Binder design against the reductase component of 4-hydroxyphenylacetate 3-monooxygenase

The site on this Endozoicomonadaceae protein posed a problem of mixed chemistry. Its loops and strands set a tryptophan, a valine and a proline among polar, acidic and basic side chains, so a binder had to cover nonpolar surface while accommodating charges of both signs. All structures and outcomes described here came from model predictions, and none from experiment.

Target sequence: MSESVKMIADQQPQLADQFRQAMRELAAAVHVITTGDVNQRSGLTATAVCSLSMEPASILVCVNKSASAMPLLEKSGQFCVNILGQQQSSVADVFAGRTGCEAHERFEEAGSWTPAWDGVEMLDGALANVVCDLTSAVESGTHVICIGQVKEVRLASGSAPLIYSRQGYDTLLSTAQTSAAV

Starting minibinder, 91 residues: MKVIREVENPDFDEVIEEFRRKLEEAGLGDFDIEVALWEDDETGELVVQIILGLPYDISDEDRKRLFKLLKELNRNLKKRGFKNPKFERAR

Structure prediction before any mutation:
């Protein structure tokens, strides 16, 4: 028994939909932002990260106001940018909330962690861990621009980075592979 | 470990002595750690401050062990009615 009248689909995308489509084409490195101190820890997966300044060494991260980590980020005044390698997509999924565990369980669900100087967790095996003091927080629409002054860096042997593009994970080809095409 | 008090408190002393003992048992007793107790002028609440002067070359294993003990200290202080300690980096 069918019979719904089939509605003519709206064929003109709205600005918000066009913007979403455009952003899918913006390939970005995947990060986990961790925050807290000795007493508490939280974190989220993020791609909106960029270097800001070299003097002083500074980085920014755009964080949704509704993120479960946002209150602790503001309270603790510090965070770590963990730059993920291609082997760490499961960590990215957990901290993006895709696995259904509670926010306080995420650190036990995935990853191995070493506390930084003031207790914020650093992801073991990440390409880099960049620990920051939060020096400025600027609200804009649904997000907060969190500016951090770098106070500790840990580097690891490089694997290829984890990249998010077109709603999926990918990685980078080495320069040696592309030069072989000549 | 250095302990600085501006206020006498037997519960604080008991918890800090246990923490000192556990640091020594774990081989972490030589780290530059200061623990202080004072009273907040505005609220009257007792404040515990922990200042960590860790060497730059501290191993990941020692960091994990130290922070496990610090979390235990926080739980023990909370059981005695203290608020979460303030943690600071040594200068």
């Amino acid at each position: 028994m069918s019979e719904s009248v089939k509605m003519i689909a709206d064929q003109q995308p709205q600005l918000a939909d066009q913007f979403r489509q455009a952003m899918r084409e913006l390939a970005a490195a995947v990060h986990v932002i961790t925050t807290g101190d000795v007493n508490q820890r939280s974190g989220l997966t993020a791609t909106a990260v960029c270097s800001l300044s070299m003097e002083p060494a500074s980085i920014l991260v755009c964080v949704n106001k509704s993120a479960s980590a946002m209150p602790l980020l503001e309270k603790s005044g510090q965070f770590c940018v963990n730059i993920l390698g291609q082997q760490q997509s499961s960590v990215a999924d957990v901290f993006a909330g895709r696995t259904g565990c509670e926010a306080h369980e995420r650190f036990e669900e995935a990853g191995s962690w070493t506390p930084a100087w003031d207790g914020v967790e650093m992801l073991d095996g990440a390409l880099a861990n960049v620990v920051c003091d939060l020096t400025s927080a600027v609200e804009s629409g649904t997000h907060v621009i969190c500016i951090g002054q770098v106070k500790e860096v840990r580097l690891a042997s490089g694997s290829a980075p984890l990249i998010y593009s077109r709603q999926g994970y990918d990685t980078l080809l080495s320069t040696a592979q592309t030069s072989a095409a000549v | 470990m250095k302990v600085i008090r501006e206020v006498e408190n037997p519960d604080f002393d008991e918890v800090i002595e246990e923490f000192r003992r556990k640091l020594e048992e774990a081989g972490l007793g030589d780290f530059d750690i200061e623990v202080a107790l004072w009273e907040d002028d505005e609220t009257g609440e007792l404040v515990v401050q922990i200042i960590l002067g860790l060497p730059y070359d501290i191993s990941d294993e020692d960091r994990k062990r130290l922070f496990k003990l610090l979390k235990e200290l926080n739980r023990n202080l909370k059981k005695r009615g203290f608020k979460n300690p303030k943690f600071e980096r040594a200068r």

The starting binder laid helix 2 across the site, with strand 4 and a loop also touching the target. A script chose the edits, all on the binder. Each step was compared with the working design, the best found up to that point.

Step 1. L52→V + R63→L + F87→L was predicted to weaken binding greatly. On helix 2, R63 had packed on target T114 and P115, hydrogen-bonded to the P115 backbone and formed a salt bridge with E152. Leucine can make neither polar interaction. The strand residues L52 and F87, which had grazed target W117 and packed on V38 respectively, both became smaller. No reliable pose emerged, the loss could not be assigned to one edit, and the starting design stayed.

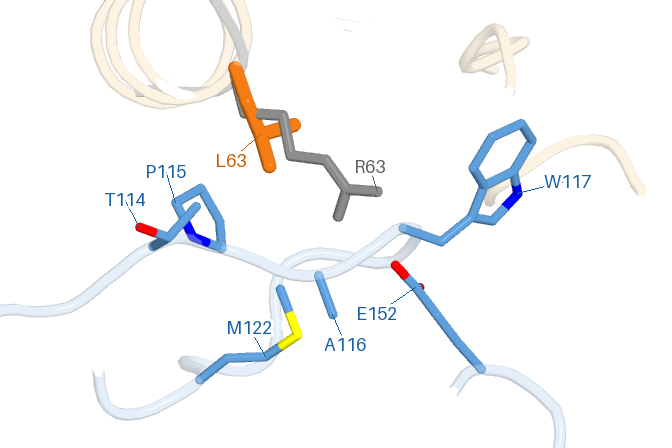
R63→L laid onto the earlier design's pose near target T114, P115 and E152, with the old side chain gray, the new one orange and target residues blue. Throughout, dashed lines are the polar contacts of just the one model drawn; the text follows the consensus of the predictions, so the two can differ.

Step 2. With F67→D alone, the variant was expected to be a far weaker binder and was dropped. The ring of F67, on helix 2, had packed against target V38, P115, W117 and G119. Aspartate offered a small, charged group to this largely nonpolar patch, where shedding its water would be costly. That probably explained why the model could no longer place the binder with confidence.

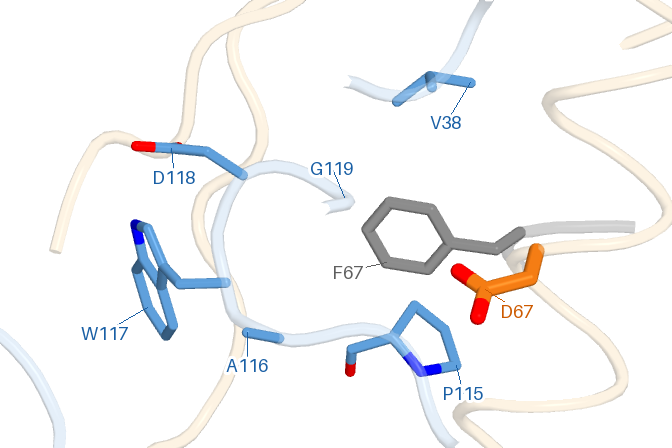
F67→D laid onto the earlier design's pose near target V38, P115, W117 and G119.

Step 3. F67→I + N84→H also brought a large predicted weakening and was discarded. Isoleucine kept position 67 hydrophobic, but its branched shape lacks the reach and flat face of a ring. On strand 4, histidine replaced an asparagine that had packed on target N39. The pose was uncertain. Hydrophobicity alone may have been insufficient at 67, although N84→H could have contributed.

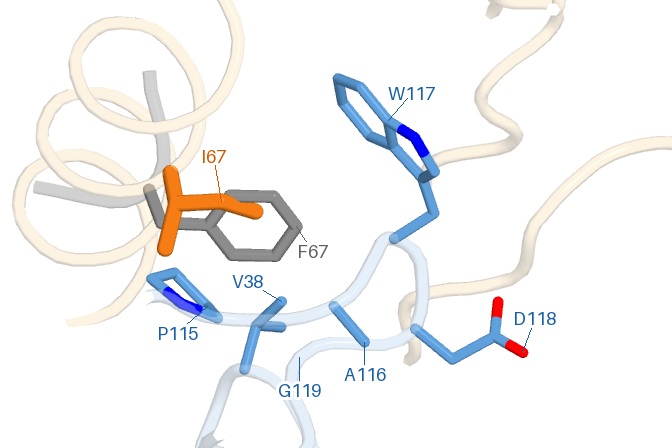
F67→I beside target V38, P115, W117 and G119.

Step 4. The model predicted weaker binding for K71→M + F87→I, so neither edit was kept. K71 on helix 2 had formed a salt bridge with target E121 while lying near the like charge of R41, and both K71 and F87 had packed on V38. Methionine removed the attraction along with the repulsion, and isoleucine removed a ring. Either edit might have mattered, and there was no trustworthy pose to consult.

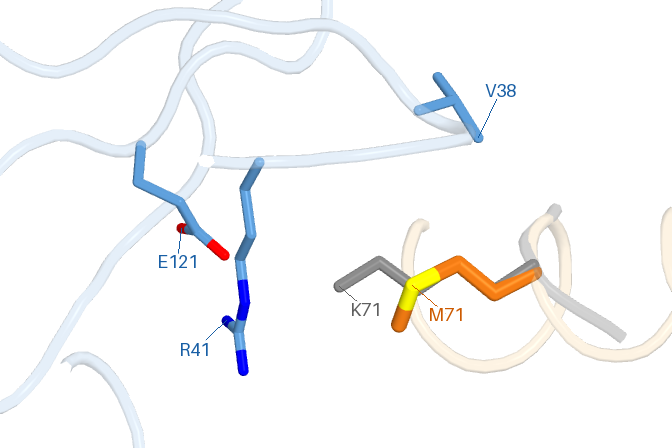
K71→M beside target V38, R41 and E121.

Step 5. P85→S + E88→D + R89→N, all on strand 4, was expected to give a much weaker binder and was set aside. P85 and E88 had only brushed target N39 and D118, whereas R89 had packed on W117. Shortening that arginine and freeing the backbone at 85 might have unsettled the strand, but the binder's placement was too uncertain to tell.

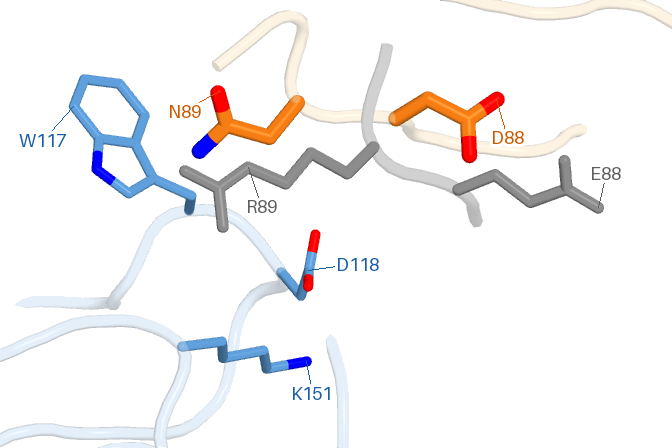
R89→N and E88→D near target W117, D118 and K151.

Step 6. I58→A was predicted to strengthen binding. In the loop before helix 2, I58 had made no consistent contact, yet the smaller alanine packed on target W117. Binder F31 and R63 gained packing on the same tryptophan. Removing bulk apparently let the binder close around the indole ring. This variant became the working design.

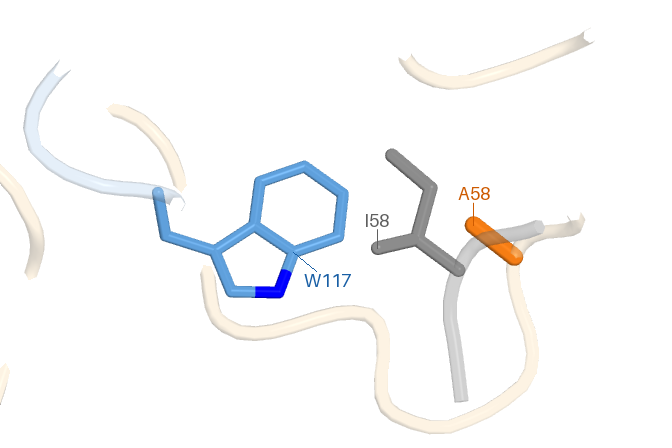
I58→A beside target W117.

Step 7. K71→R + N74→A + K78→H, all on helix 2, yielded what was expected to be a stronger binder. R71 kept the salt bridge to target E121, still near R41, but lost the packing on V38. A74 gave up a hydrogen bond to target N39, and position 78 had no lasting contact before or after. Meanwhile binder P85 gained a backbone hydrogen bond to N39, and both P85 and F87 packed on it. Alanine may have made room for strand 4, though no edit was tested alone. All three were carried forward.

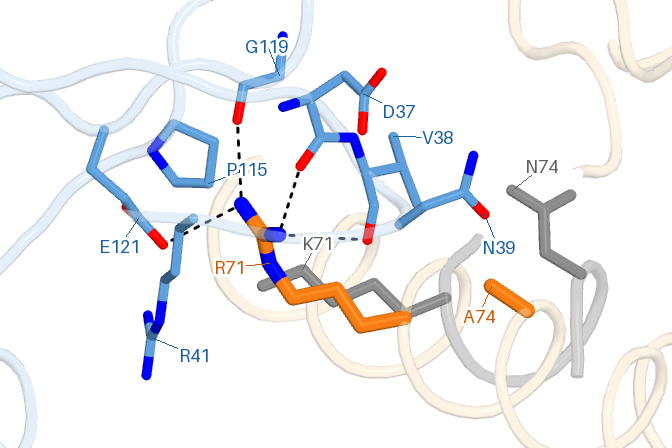
K71→R and N74→A near target V38, N39, R41 and E121.

Step 8. L66→I left predicted binding about the same and was not adopted. This helix 2 position went from a glancing touch on target W117 to no regular contact. Binder L52, R63 and A74 gained packing on target W117, P115 and V38 respectively, while F87 lost N39. Position 66 seemed peripheral to the interface.

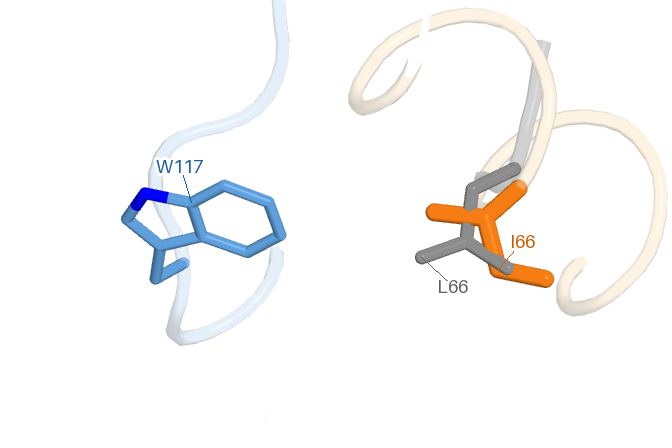
L66→I beside target W117.

Step 9. After R89→P, the design was expected to be neither a stronger nor a weaker binder. In the working design, this strand 4 arginine packed on target W117 and formed a salt bridge with D118. Proline lost the charge but packed on both residues, suggesting that the bridge was dispensable when packing remained. R89 was retained.

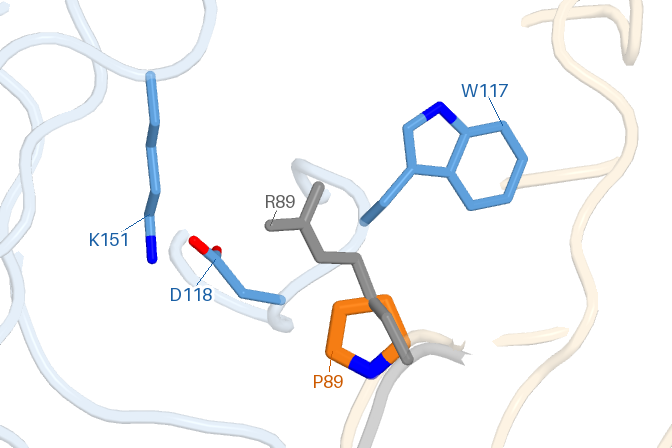
R89→P beside target W117 and D118.

Step 10. Q49→E + P85→I made little difference to predicted binding. Position 49 on strand 3 had no persistent contact in either form. I85 preserved the packing and backbone hydrogen bond to target N39, as a nonpolar residue suited to strands reasonably could. Binder L52 and A74 gained packing, and F87 traded target N39 for D118. The working design stood.

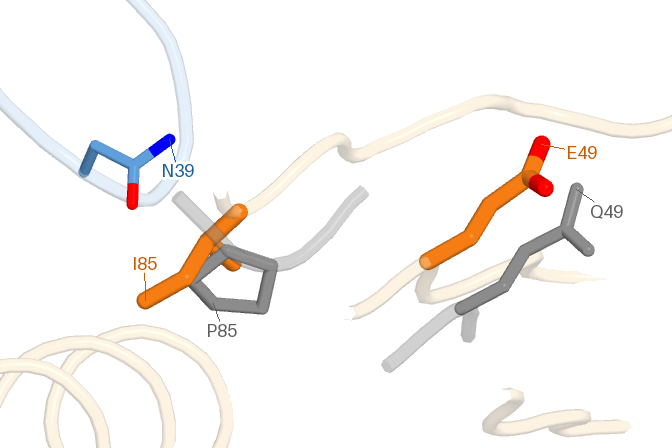
P85→I and Q49→E, with target N39 drawn.

Step 11. D60→N + K64→E + L66→I, on helix 2, was predicted to weaken binding and was rejected. N60 lost the salt bridge to target R154. E64 still packed on target T114 and gained a hydrogen bond to it, but put a negative charge beside D124, where lysine had formed a salt bridge. Since L66→I alone had been neutral, the charge edits were the likely cause, although their shares could not be separated.

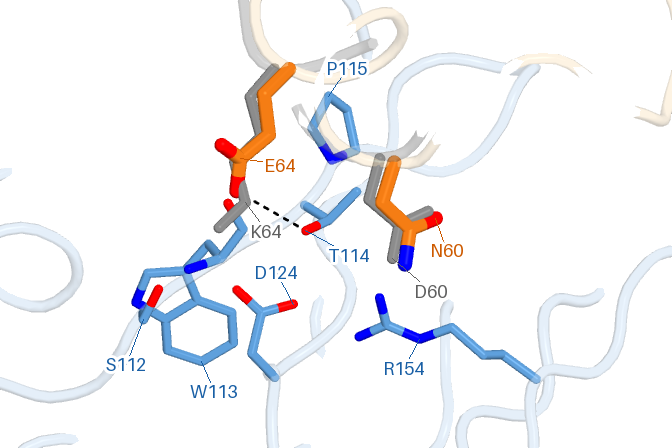
K64→E and D60→N near target T114, D124 and R154.

Step 12. For L54→M, the prediction was essentially unchanged binding. The loop leucine had packed on target W117, and the more flexible methionine made no dependable contact. With other binder residues covering the tryptophan, this contact appeared expendable. The edit was not kept.

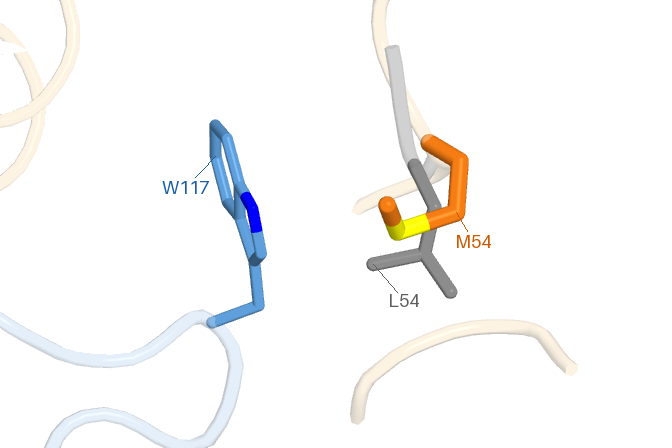
L54→M beside target W117.

Step 13. L66→K was expected to bind about as well as the working design, which stayed in place. Lysine lost the faint contact with target W117. Binder Y56 gained packing on W117 as F67 lost it, A74 packed on target N39, and D60 came near the like charge of target D124. Tolerance of both isoleucine and lysine suggested that the target asked little of position 66.

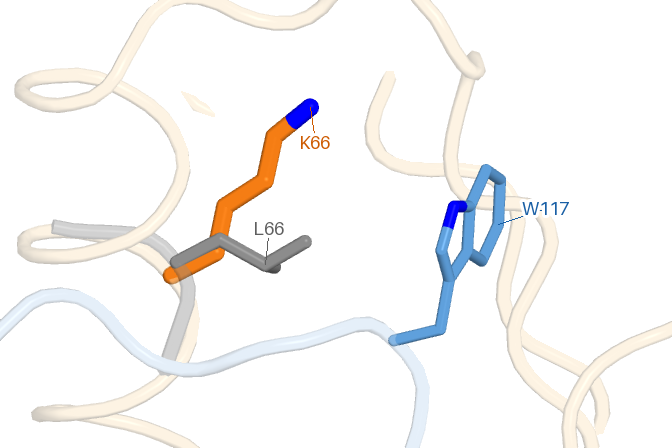
L66→K beside target W117.

Step 14. R63→K + F67→L + P85→H was predicted to weaken binding sharply and was abandoned. Lysine kept the charge that had paired with target E152, but lacked the broad guanidinium group that may have helped R63 engage W117 and the P115 backbone. Leucine removed the ring from the nonpolar patch, and histidine changed the residue lying against target N39. No convincing pose was found. The result fitted the earlier losses at 63 and 67 without isolating either.

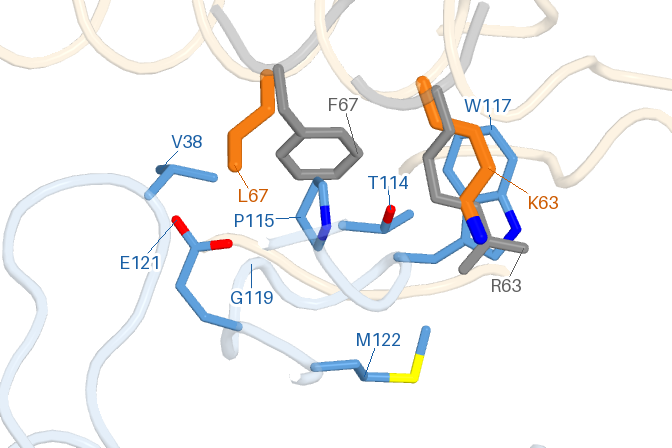
F67→L and R63→K near target V38, P115, W117 and G119.

Step 15. With P85→V, the design was expected to be a stronger binder, and it became the working design. Valine kept the backbone hydrogen bond and packing on target N39. Binder L52 gained packing on target W117, and A74 on V38 and N39, while F87 lost N39. A compact residue that favors strands may have seated strand 4 better. However, isoleucine had produced similar shifts alongside Q49→E without a gain, so the contacts did not fully explain the result.

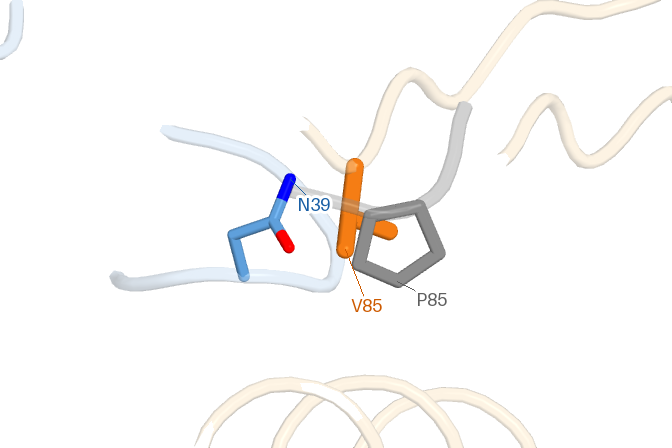
P85→V beside target N39.

Step 16. F87→L had no clear effect on predicted binding and was left out. Leucine kept the packing on target V38 but lost D118. Binder K64 and R71 gained hydrogen bonds to target S112 and the G119 backbone, while F67 lost packing on V38 and A74 on N39. A ring seemed unnecessary at 87, hinting that the other edits had driven the loss in step 1, though the background had since changed.

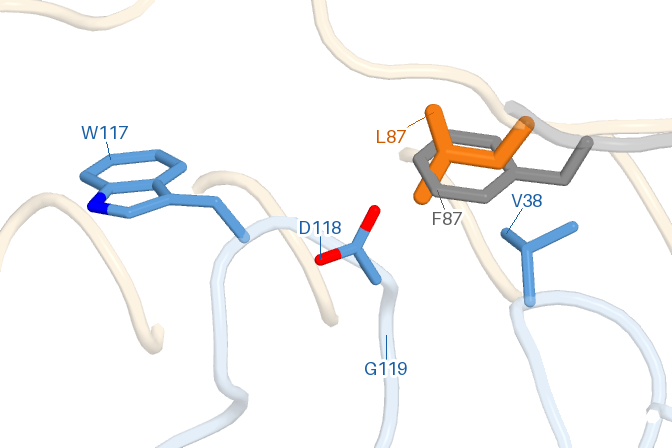
F87→L beside target V38 and D118.

Step 17. L54→P + K64→R was predicted to strengthen binding, and both edits were kept. R64 retained the salt bridge with target D124 and the packing on T114, and added a hydrogen bond to T114. In the loop, position 54 and binder P55 both lost packing on target W117, while Y56 gained packing and a backbone hydrogen bond to it. Proline may have reshaped the loop, and arginine offered more hydrogen-bond donors, but their contributions were not separated.

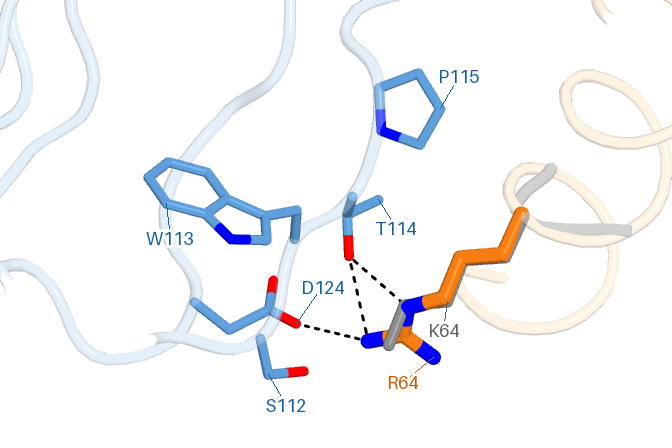
K64→R beside target T114 and D124.

The best design overall came from step 17 and carried L54→P + I58→A + K64→R + K71→R + N74→A + K78→H + P85→V. It was expected to be a far stronger binder than the start, and its interface was modelled with confidence.

Final sequence: MKVIREVENPDFDEVIEEFRRKLEEAGLGDFDIEVALWEDDETGELVVQIILGPPYDASDEDRRRLFKLLRELARNLHKRGFKNVKFERAR

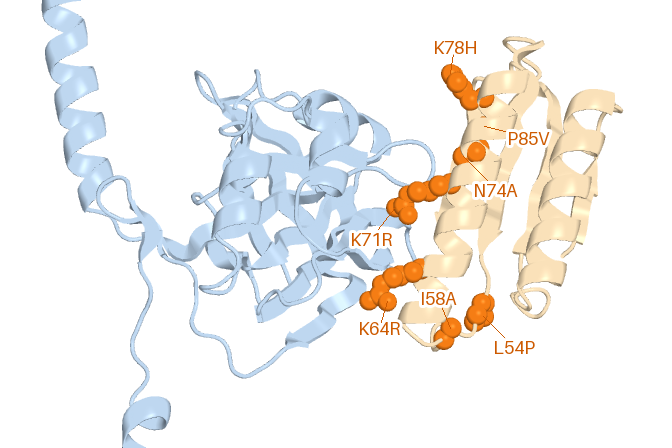
The whole final complex, with the target pale blue, the binder pale orange and side chains that differ from the start as orange spheres.

The predictions favored phenylalanine at binder position 67, against target V38, P115, W117 and G119. Every variant that replaced it fared far worse, though only aspartate was tested alone. They also favored close packing around target W117, supplied in the end by binder F31, L52, Y56, A58, R63, F67 and R89, with a small side chain at 58. Near target V38 and N39, the favored arrangement was alanine at 74, valine at 85 with its backbone hydrogen bond, and phenylalanine or leucine at 87.

Along helix 2, the predictions favored complementary charges: D60 facing target R154, and arginines at 63, 64 and 71 facing target E152, D124 and E121. That evidence came from combined edits, so it supported the pattern better than any single pair. Positions 54, 66 and 89 tolerated some substitution. The changes to avoid, on these predictions, were losing the ring at 67, replacing R63, restoring bulk at 58, and neutralizing or reversing the helix's paired charges.